Minibinder design against WhiB

A tryptophan in a loop of WhiB, a transcriptional regulator from Actinomycetota, marks the site addressed here, a surface rich in aromatic side chains with several acidic ones among them. The binder is a helical miniprotein of 92 residues. All structures and outcomes come from a predictive model, and none is backed by a binding measurement.

Target sequence, possibly a single domain: MVDAWDWQYDGACRNLDTELFFHPEGERGSTRRRRAANAKAICANCPVIDQCREYALAAQEPYGIWGGMTEEERREEIRSKTRRVS

Starting binder: SEAELLRRLESILRRVEELIREVKRLRLSEEDLRHLERLRAMIRVHYERVKKNGAEVDKKASHPFNVKALEIMKDKLERKVERRIRELRRRQ

Predicted structure:
Amino acid sequence: MVDAWDWQYDGACRNLDTELFFHPEGERGSTRRRRAANAKAICANCPVIDQCREYALAAQEPYGIWGGMTEEERREEIRSKTRRVS
Amino acid sequence: SEAELLRRLESILRRVEELIREVKRLRLSEEDLRHLERLRAMIRVHYERVKKNGAEVDKKASHPFNVKALEIMKDKLERKVERRIRELRRRQ
């Protein structure tokens, strides 16, 4: 568990404003899409993007942009896997 | 400062533990419980790392794991759980 989180110390988002990666309550439309695009651009250059993405998917993390994936993209990926298994 | 970070983490942790007790007591969503328990674990690990290695650990953490992210995730789960509780009370 703890060793599985040590990748965080190599993330490209270190020292950046955390709010760049979380949607404020009620954010929608073009503002929501712009935040996601900006966050994804940062994640695209992250050396641990795969570890971050894998953790968020396994944890079914509901909030924030992790590993280049939005809340919506993760929810759909999780839903797709649940339908296949069941 | 280290002391301030530890105080914030302790505050978040207390609130998450309260929410876990409420979700269990009221038999609310198992999904919410799972997310709260994972958040509790994340807070505990970060707390111990800050305590052992100082405030610089928080600056070095990726966004999902620093104190600000933990606060944001707690606020969002809290809002969701509180909404569920209000809905339950209206049906009484």

That tryptophan is target Trp66. The binder meets it with the loop between helices 3 and 4, where binder Phe65 also touches target Trp5, Trp7, Gln8 and Tyr55. Binder helix 2 lies against target Trp5 and Tyr9, and helix 4 against target Phe22 and Tyr63. Each step makes substitutions in the running best, which is replaced only when a variant improves on it.

Step 1. Helix 2 takes histidine in place of Arg34, which hydrogen-bonds to target Gln60. By the model, the variant is about as likely to bind as the start. His34 bonds to the backbone of target Ala59 instead, while binder His35 and Ser62 each lose a hydrogen bond. The arginine's bond appears dispensable.

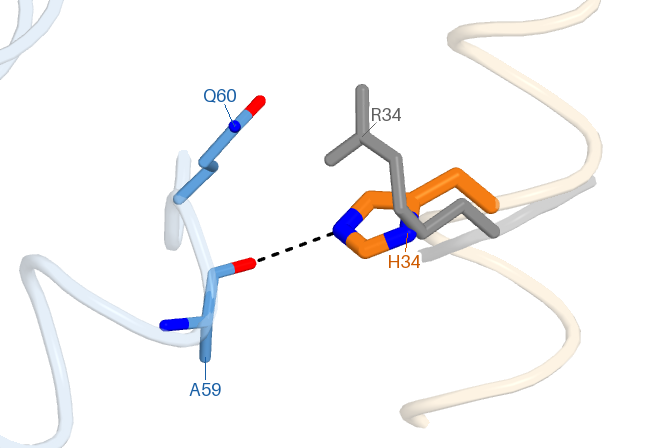
Histidine (orange) in place of Arg34 (gray), with target Ala59 and Gln60 in blue. In every panel, a dashed line is a polar contact in that particular model; a bond that most other predictions lack is treated as absent in the text.

Step 2. Phenylalanine goes in place of Leu77, a helix 4 residue resting against target Tyr63. The modelled chance of binding hardly moves. The ring keeps that contact and adds target Pro62, but binder Phe65 loses target Tyr55. There seems to be room for a larger side chain here, with little to gain from it.

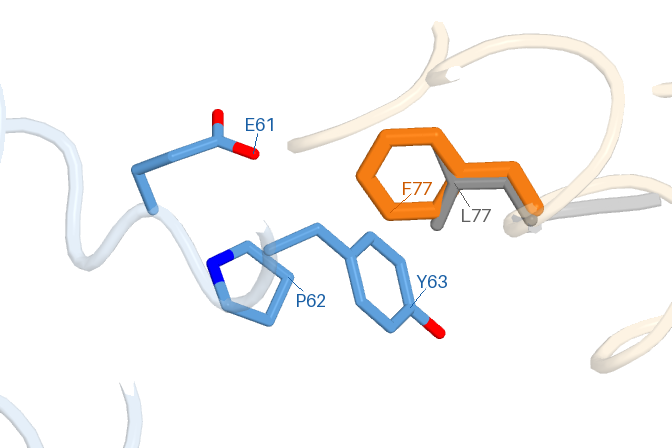
Phenylalanine in place of Leu77, with target Glu61, Pro62 and Tyr63.

Step 3. The substitution is tyrosine in place of Lys80, which only grazes target Tyr63 from helix 4. The model finds binding about equally likely. Tyr80 makes the same glancing contact, suggesting that the position is too peripheral to matter much.

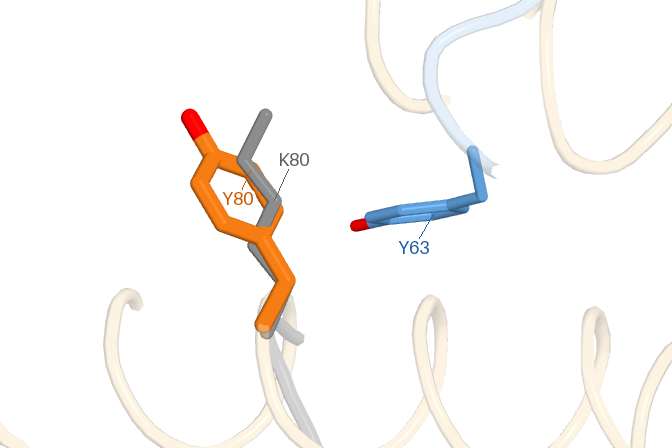
Tyrosine in place of Lys80, with target Tyr63.

Step 4. Aspartate in place of Arg38 comes with alanine in place of Ile72. The arginine, in helix 2, touches target Ala59, and the isoleucine, in helix 4, lies against target Phe22. This variant is far less likely to bind, by the model. It cannot be placed reliably on the target, so its contacts are unknown. Either the reversed charge or the reduced hydrophobic cover could be responsible.

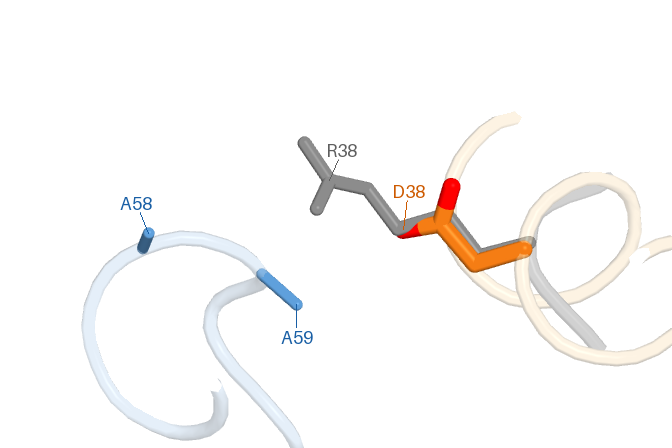
Aspartate in place of Arg38, with target Ala58 and Ala59.

Step 5. The binder loop receives leucine in place of Pro64, which sits against target Trp66. Binding becomes more likely, by the model, and this variant is now the running best. Leu64 touches target Phe22 as well as Trp66, and binder Ser62 rearranges its hydrogen bonding to target Gln8. The gain may come from added hydrophobic contact or from releasing proline's constraint on the backbone.

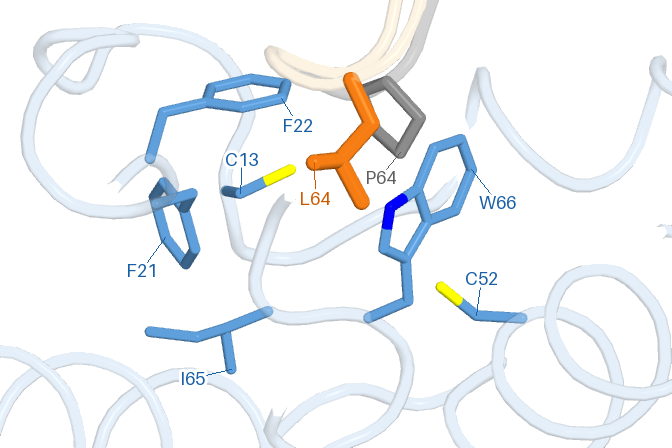
Leucine in place of Pro64, with target residues including Phe21, Phe22 and Trp66.

Step 6. Helix 4 takes histidine in place of Lys68 and phenylalanine in place of Lys76. Lys68 touches target Thr18 and forms a salt bridge with target Glu19, while Lys76 bonds to the backbone of target His23 and lies along target Tyr63. The model rates the pair less likely to bind. The binder shifts, with His68 bonding to target Thr18 and Phe76 meeting target Glu25 and Tyr63. Losing the lysines' charged ends is a plausible cause, though their shares cannot be separated.

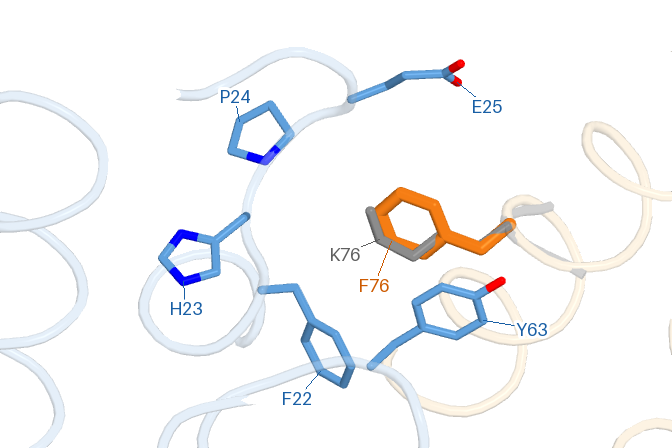
Phenylalanine in place of Lys76, with target residues including His23, Glu25 and Tyr63.

Step 7. Glycine goes in place of Leu64, the loop residue touching target Phe22 and Trp66. The result is more likely to bind, by the model, and becomes the running best. Gly64 only brushes target Trp66, and binder Ser62 recovers its original hydrogen bonds to target Gln8. Since both glycine and leucine improve on proline, backbone freedom is a likelier explanation than side-chain bulk.

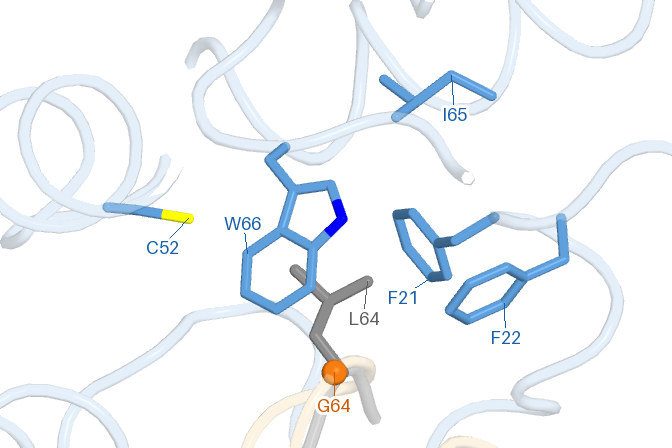
Glycine in place of Leu64, with target residues including Phe22 and Trp66.

Step 8. The variant has tyrosine in place of Lys76, which in the running best bonds to the backbone of target His23, pairs with target Glu25 and touches target Tyr63. Its predicted likelihood of binding falls. Tyr76 rests on target Pro62 and Tyr63 and makes neither polar interaction. Aromatic contact apparently does not make up for the lysine's amino group.

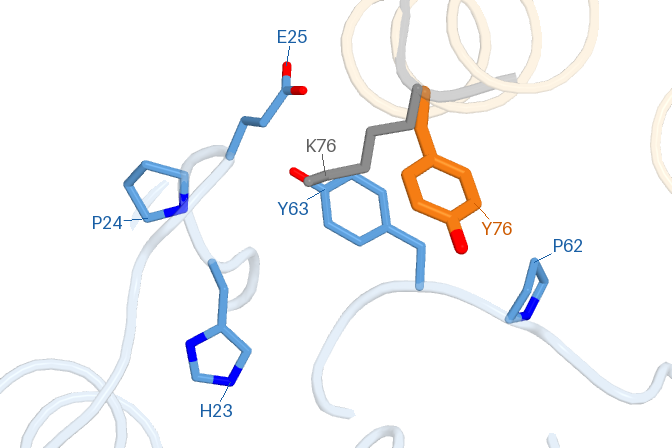
Tyrosine in place of Lys76, with target residues including His23, Glu25, Pro62 and Tyr63.

Step 9. The loop takes alanine in place of His63 and leucine in place of Gly64. The histidine touches target Cys13, Phe21 and Trp66 and bonds to the backbone of target Ile65; the glycine scarcely reaches target Trp66. By the model this design is more likely to bind, and both substitutions are carried forward. Ala63 fits against target Cys13, Thr18 and Phe21, with a hydrogen bond from its backbone to that threonine. Leu64 spans target Phe21, Phe22 and Trp66. The design differs from that of step 5 only at position 63, so alanine is favored over histidine when leucine follows it. The smaller neighbor may let the leucine settle among the rings.

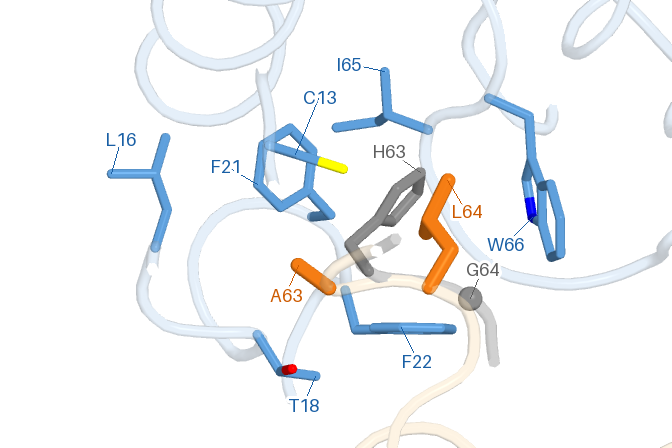
Alanine in place of His63 and leucine in place of Gly64, with target residues including Cys13, Thr18, Phe21, Phe22 and Trp66.

Step 10. Tryptophan goes in place of Leu64, which contacts target Phe21, Phe22 and Trp66. The model makes binding much less likely. Trp64 reaches target Trp5, Trp7, Gln8, Phe22, Cys52 and Trp66, while binder Phe65 loses target Trp7 and Trp66. The large ring probably competes for the space Phe65 occupies, so its wider reach comes at a neighbor's expense.

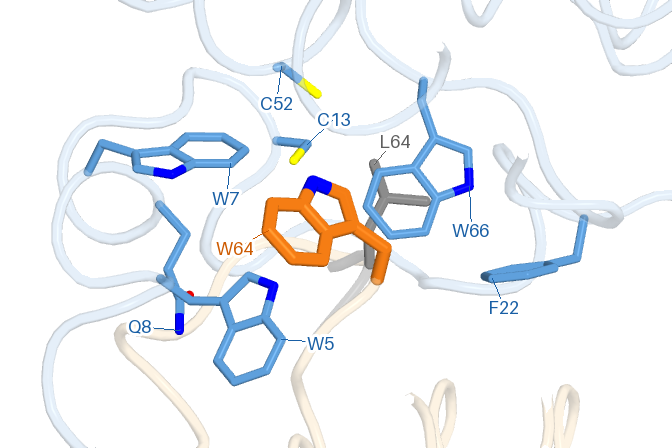
Tryptophan in place of Leu64, with target residues including Trp5, Trp7, Phe22 and Trp66.

Step 11. Methionine in place of Arg38 is paired with tyrosine in place of Leu77. The arginine lies against target Tyr55 and Ala59, the leucine against target Tyr63. Predicted binding is about as likely as before, so the running best stands. Met38 touches target Val2, Trp5 and Tyr55, and Tyr77 bonds to target Glu61 while touching target Pro62 and Tyr63. Binder Lys76 loses its salt bridge, which may offset these additions.

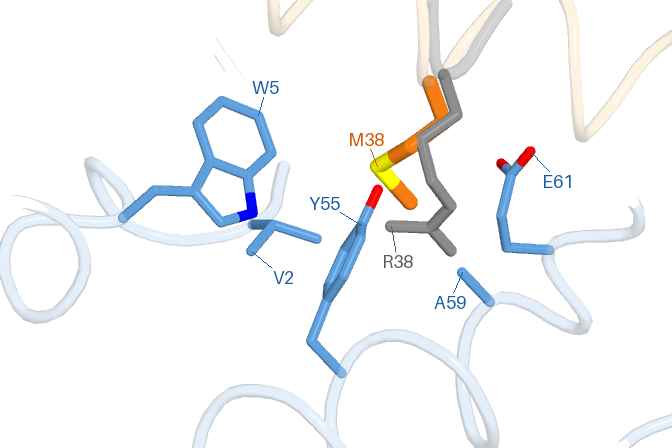
Methionine in place of Arg38, with target residues including Val2, Trp5, Tyr55 and Ala59.

Step 12. The substitutions are tyrosine in place of His35 and isoleucine in place of Lys60. From helix 2, His35 bonds to the backbone of target Gln60 and touches target Pro62; from helix 3, Lys60 skims target Tyr9 and Arg14. Binding is far less likely, by the model. Tyr35 bonds to target Glu61 and lies along target Pro62 and Tyr63, while Ile60 has no lasting contact. The binder shifts, and its Arg49 and Ser62 lose their bonds to target Tyr9 and Gln8. The bulkier tyrosine may force the move, but neither substitution is tested alone.

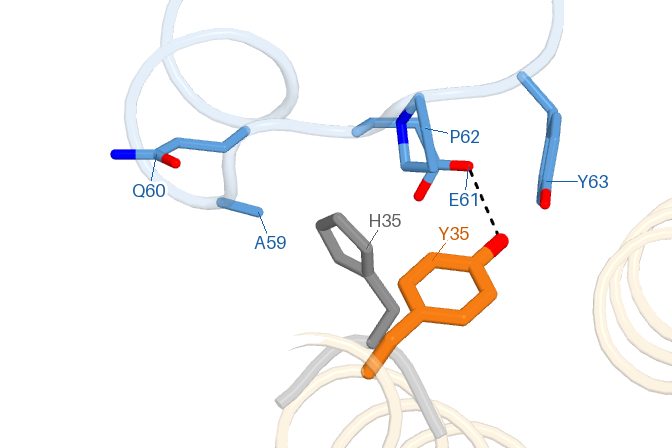
Tyrosine in place of His35, with target Ala59 through Tyr63.

Step 13. Lysine goes in place of Arg49, and glutamine in place of Lys68. Arg49, in helix 2, forms a salt bridge with target Asp6 and both bonds to and rests on target Tyr9; Lys68 touches target Thr18. The model sees essentially no change in the likelihood of binding. Lys49 keeps the salt bridge and the ring contact without the hydrogen bond, and Gln68 still meets the threonine. A long, positive side chain seems sufficient at position 49.

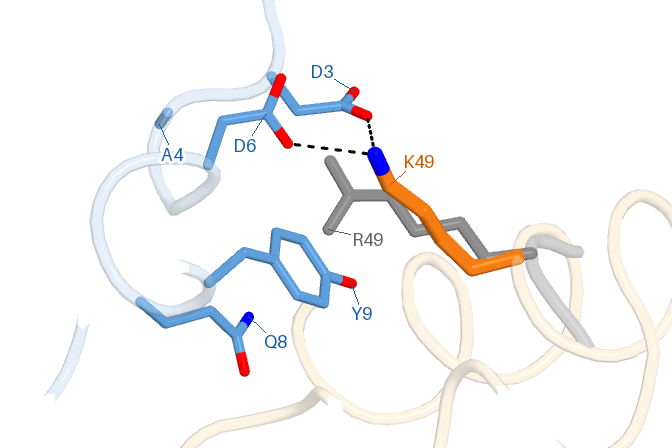
Lysine in place of Arg49, with target residues including Asp6 and Tyr9.

Step 14. Alanine in place of Arg49, the partner of target Asp6 and Tyr9, comes with proline in place of Ala61, a loop residue lightly touching target Gln8, Tyr9, Arg14 and Asn15. The modelled chance of binding drops sharply. Ala49 holds no consistent contact, and Pro61 presses on target Gln8 and Tyr9. The lost salt bridge is a plausible cause, although a stiffer loop could also contribute.

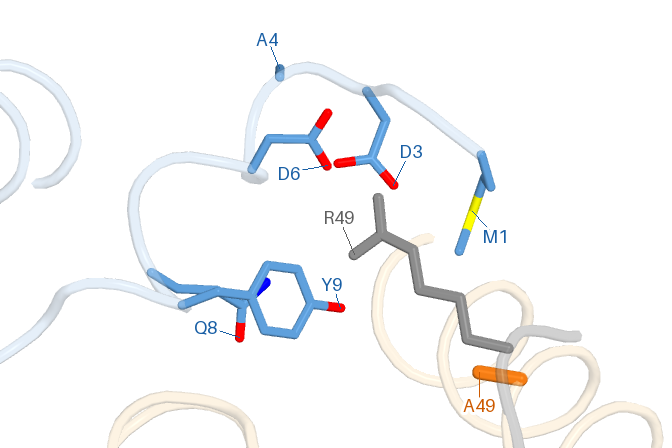
Alanine in place of Arg49, with target residues including Asp6, Gln8 and Tyr9.

Step 15. Helix 4 takes isoleucine in place of Met73, which lies against target Phe22. By the model, binding is about equally likely with either residue. Ile73 touches the same ring, so one hydrophobic side chain apparently serves as well as the other.

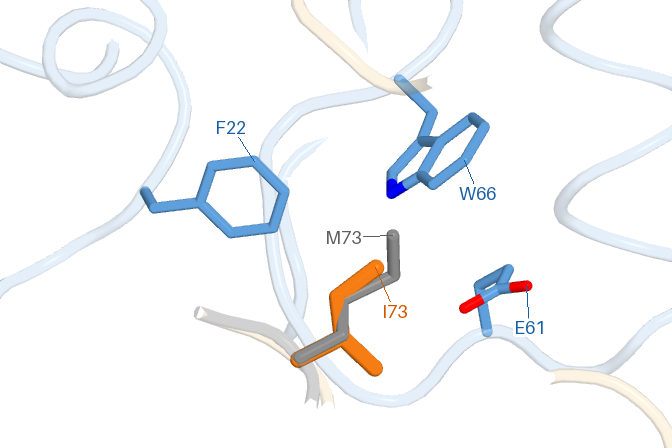
Isoleucine in place of Met73, with target Phe22, Glu61 and Trp66.

Step 16. Alanine goes in place of Lys76, which engages the backbone of target His23 and the side chains of target Glu25 and Tyr63. The variant is much less likely to bind, by the model. Ala76 retains only the tyrosine contact, the binder shifts, and its Arg49 loses the salt bridge to target Asp6. Together with step 8, this suggests that the lysine's polar contacts help anchor the binder.

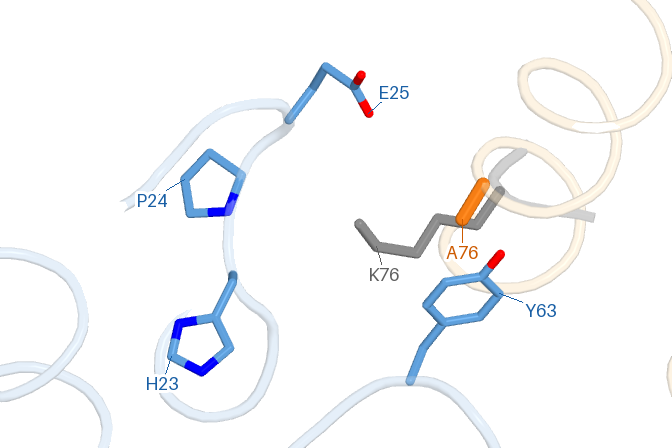
Alanine in place of Lys76, with target His23, Pro24, Glu25 and Tyr63.

The best design overall is that of step 9, with alanine in place of His63 and leucine in place of the original Pro64. By the model it is far more likely to bind than the start, and its interface is predicted with confidence.

Final binder: SEAELLRRLESILRRVEELIREVKRLRLSEEDLRHLERLRAMIRVHYERVKKNGAEVDKKASALFNVKALEIMKDKLERKVERRIRELRRRQ

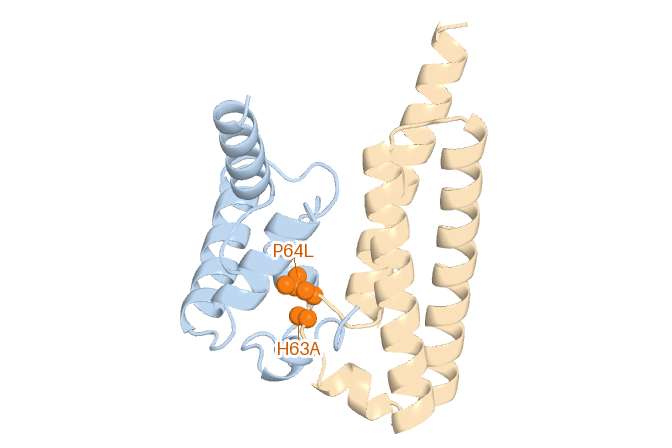
The final complex, with the target in pale blue, the binder in pale orange and the side chains that differ from the start as orange spheres.

The predictions favor a binder loop fitted to the aromatic cluster around target Trp66, with a small alanine at 63, leucine at 64 and room for Phe65. At 64, glycine is preferred when His63 remains, while proline and especially tryptophan are best avoided.

On the flanking helices, the predictions favor long, positive side chains: lysine at 76 for target His23 and Glu25, and probably arginine or lysine at 49 for target Asp6 and Tyr9. Hydrophobic residues at binder positions 69, 72 and 73 cover target Phe22, while positions 34, 77 and 80 tolerate the substitutions tried. Alanine or an aromatic ring at 76 is disfavored, as are the binder combinations Asp38 with Ala72, Tyr35 with Ile60, and Ala49 with Pro61.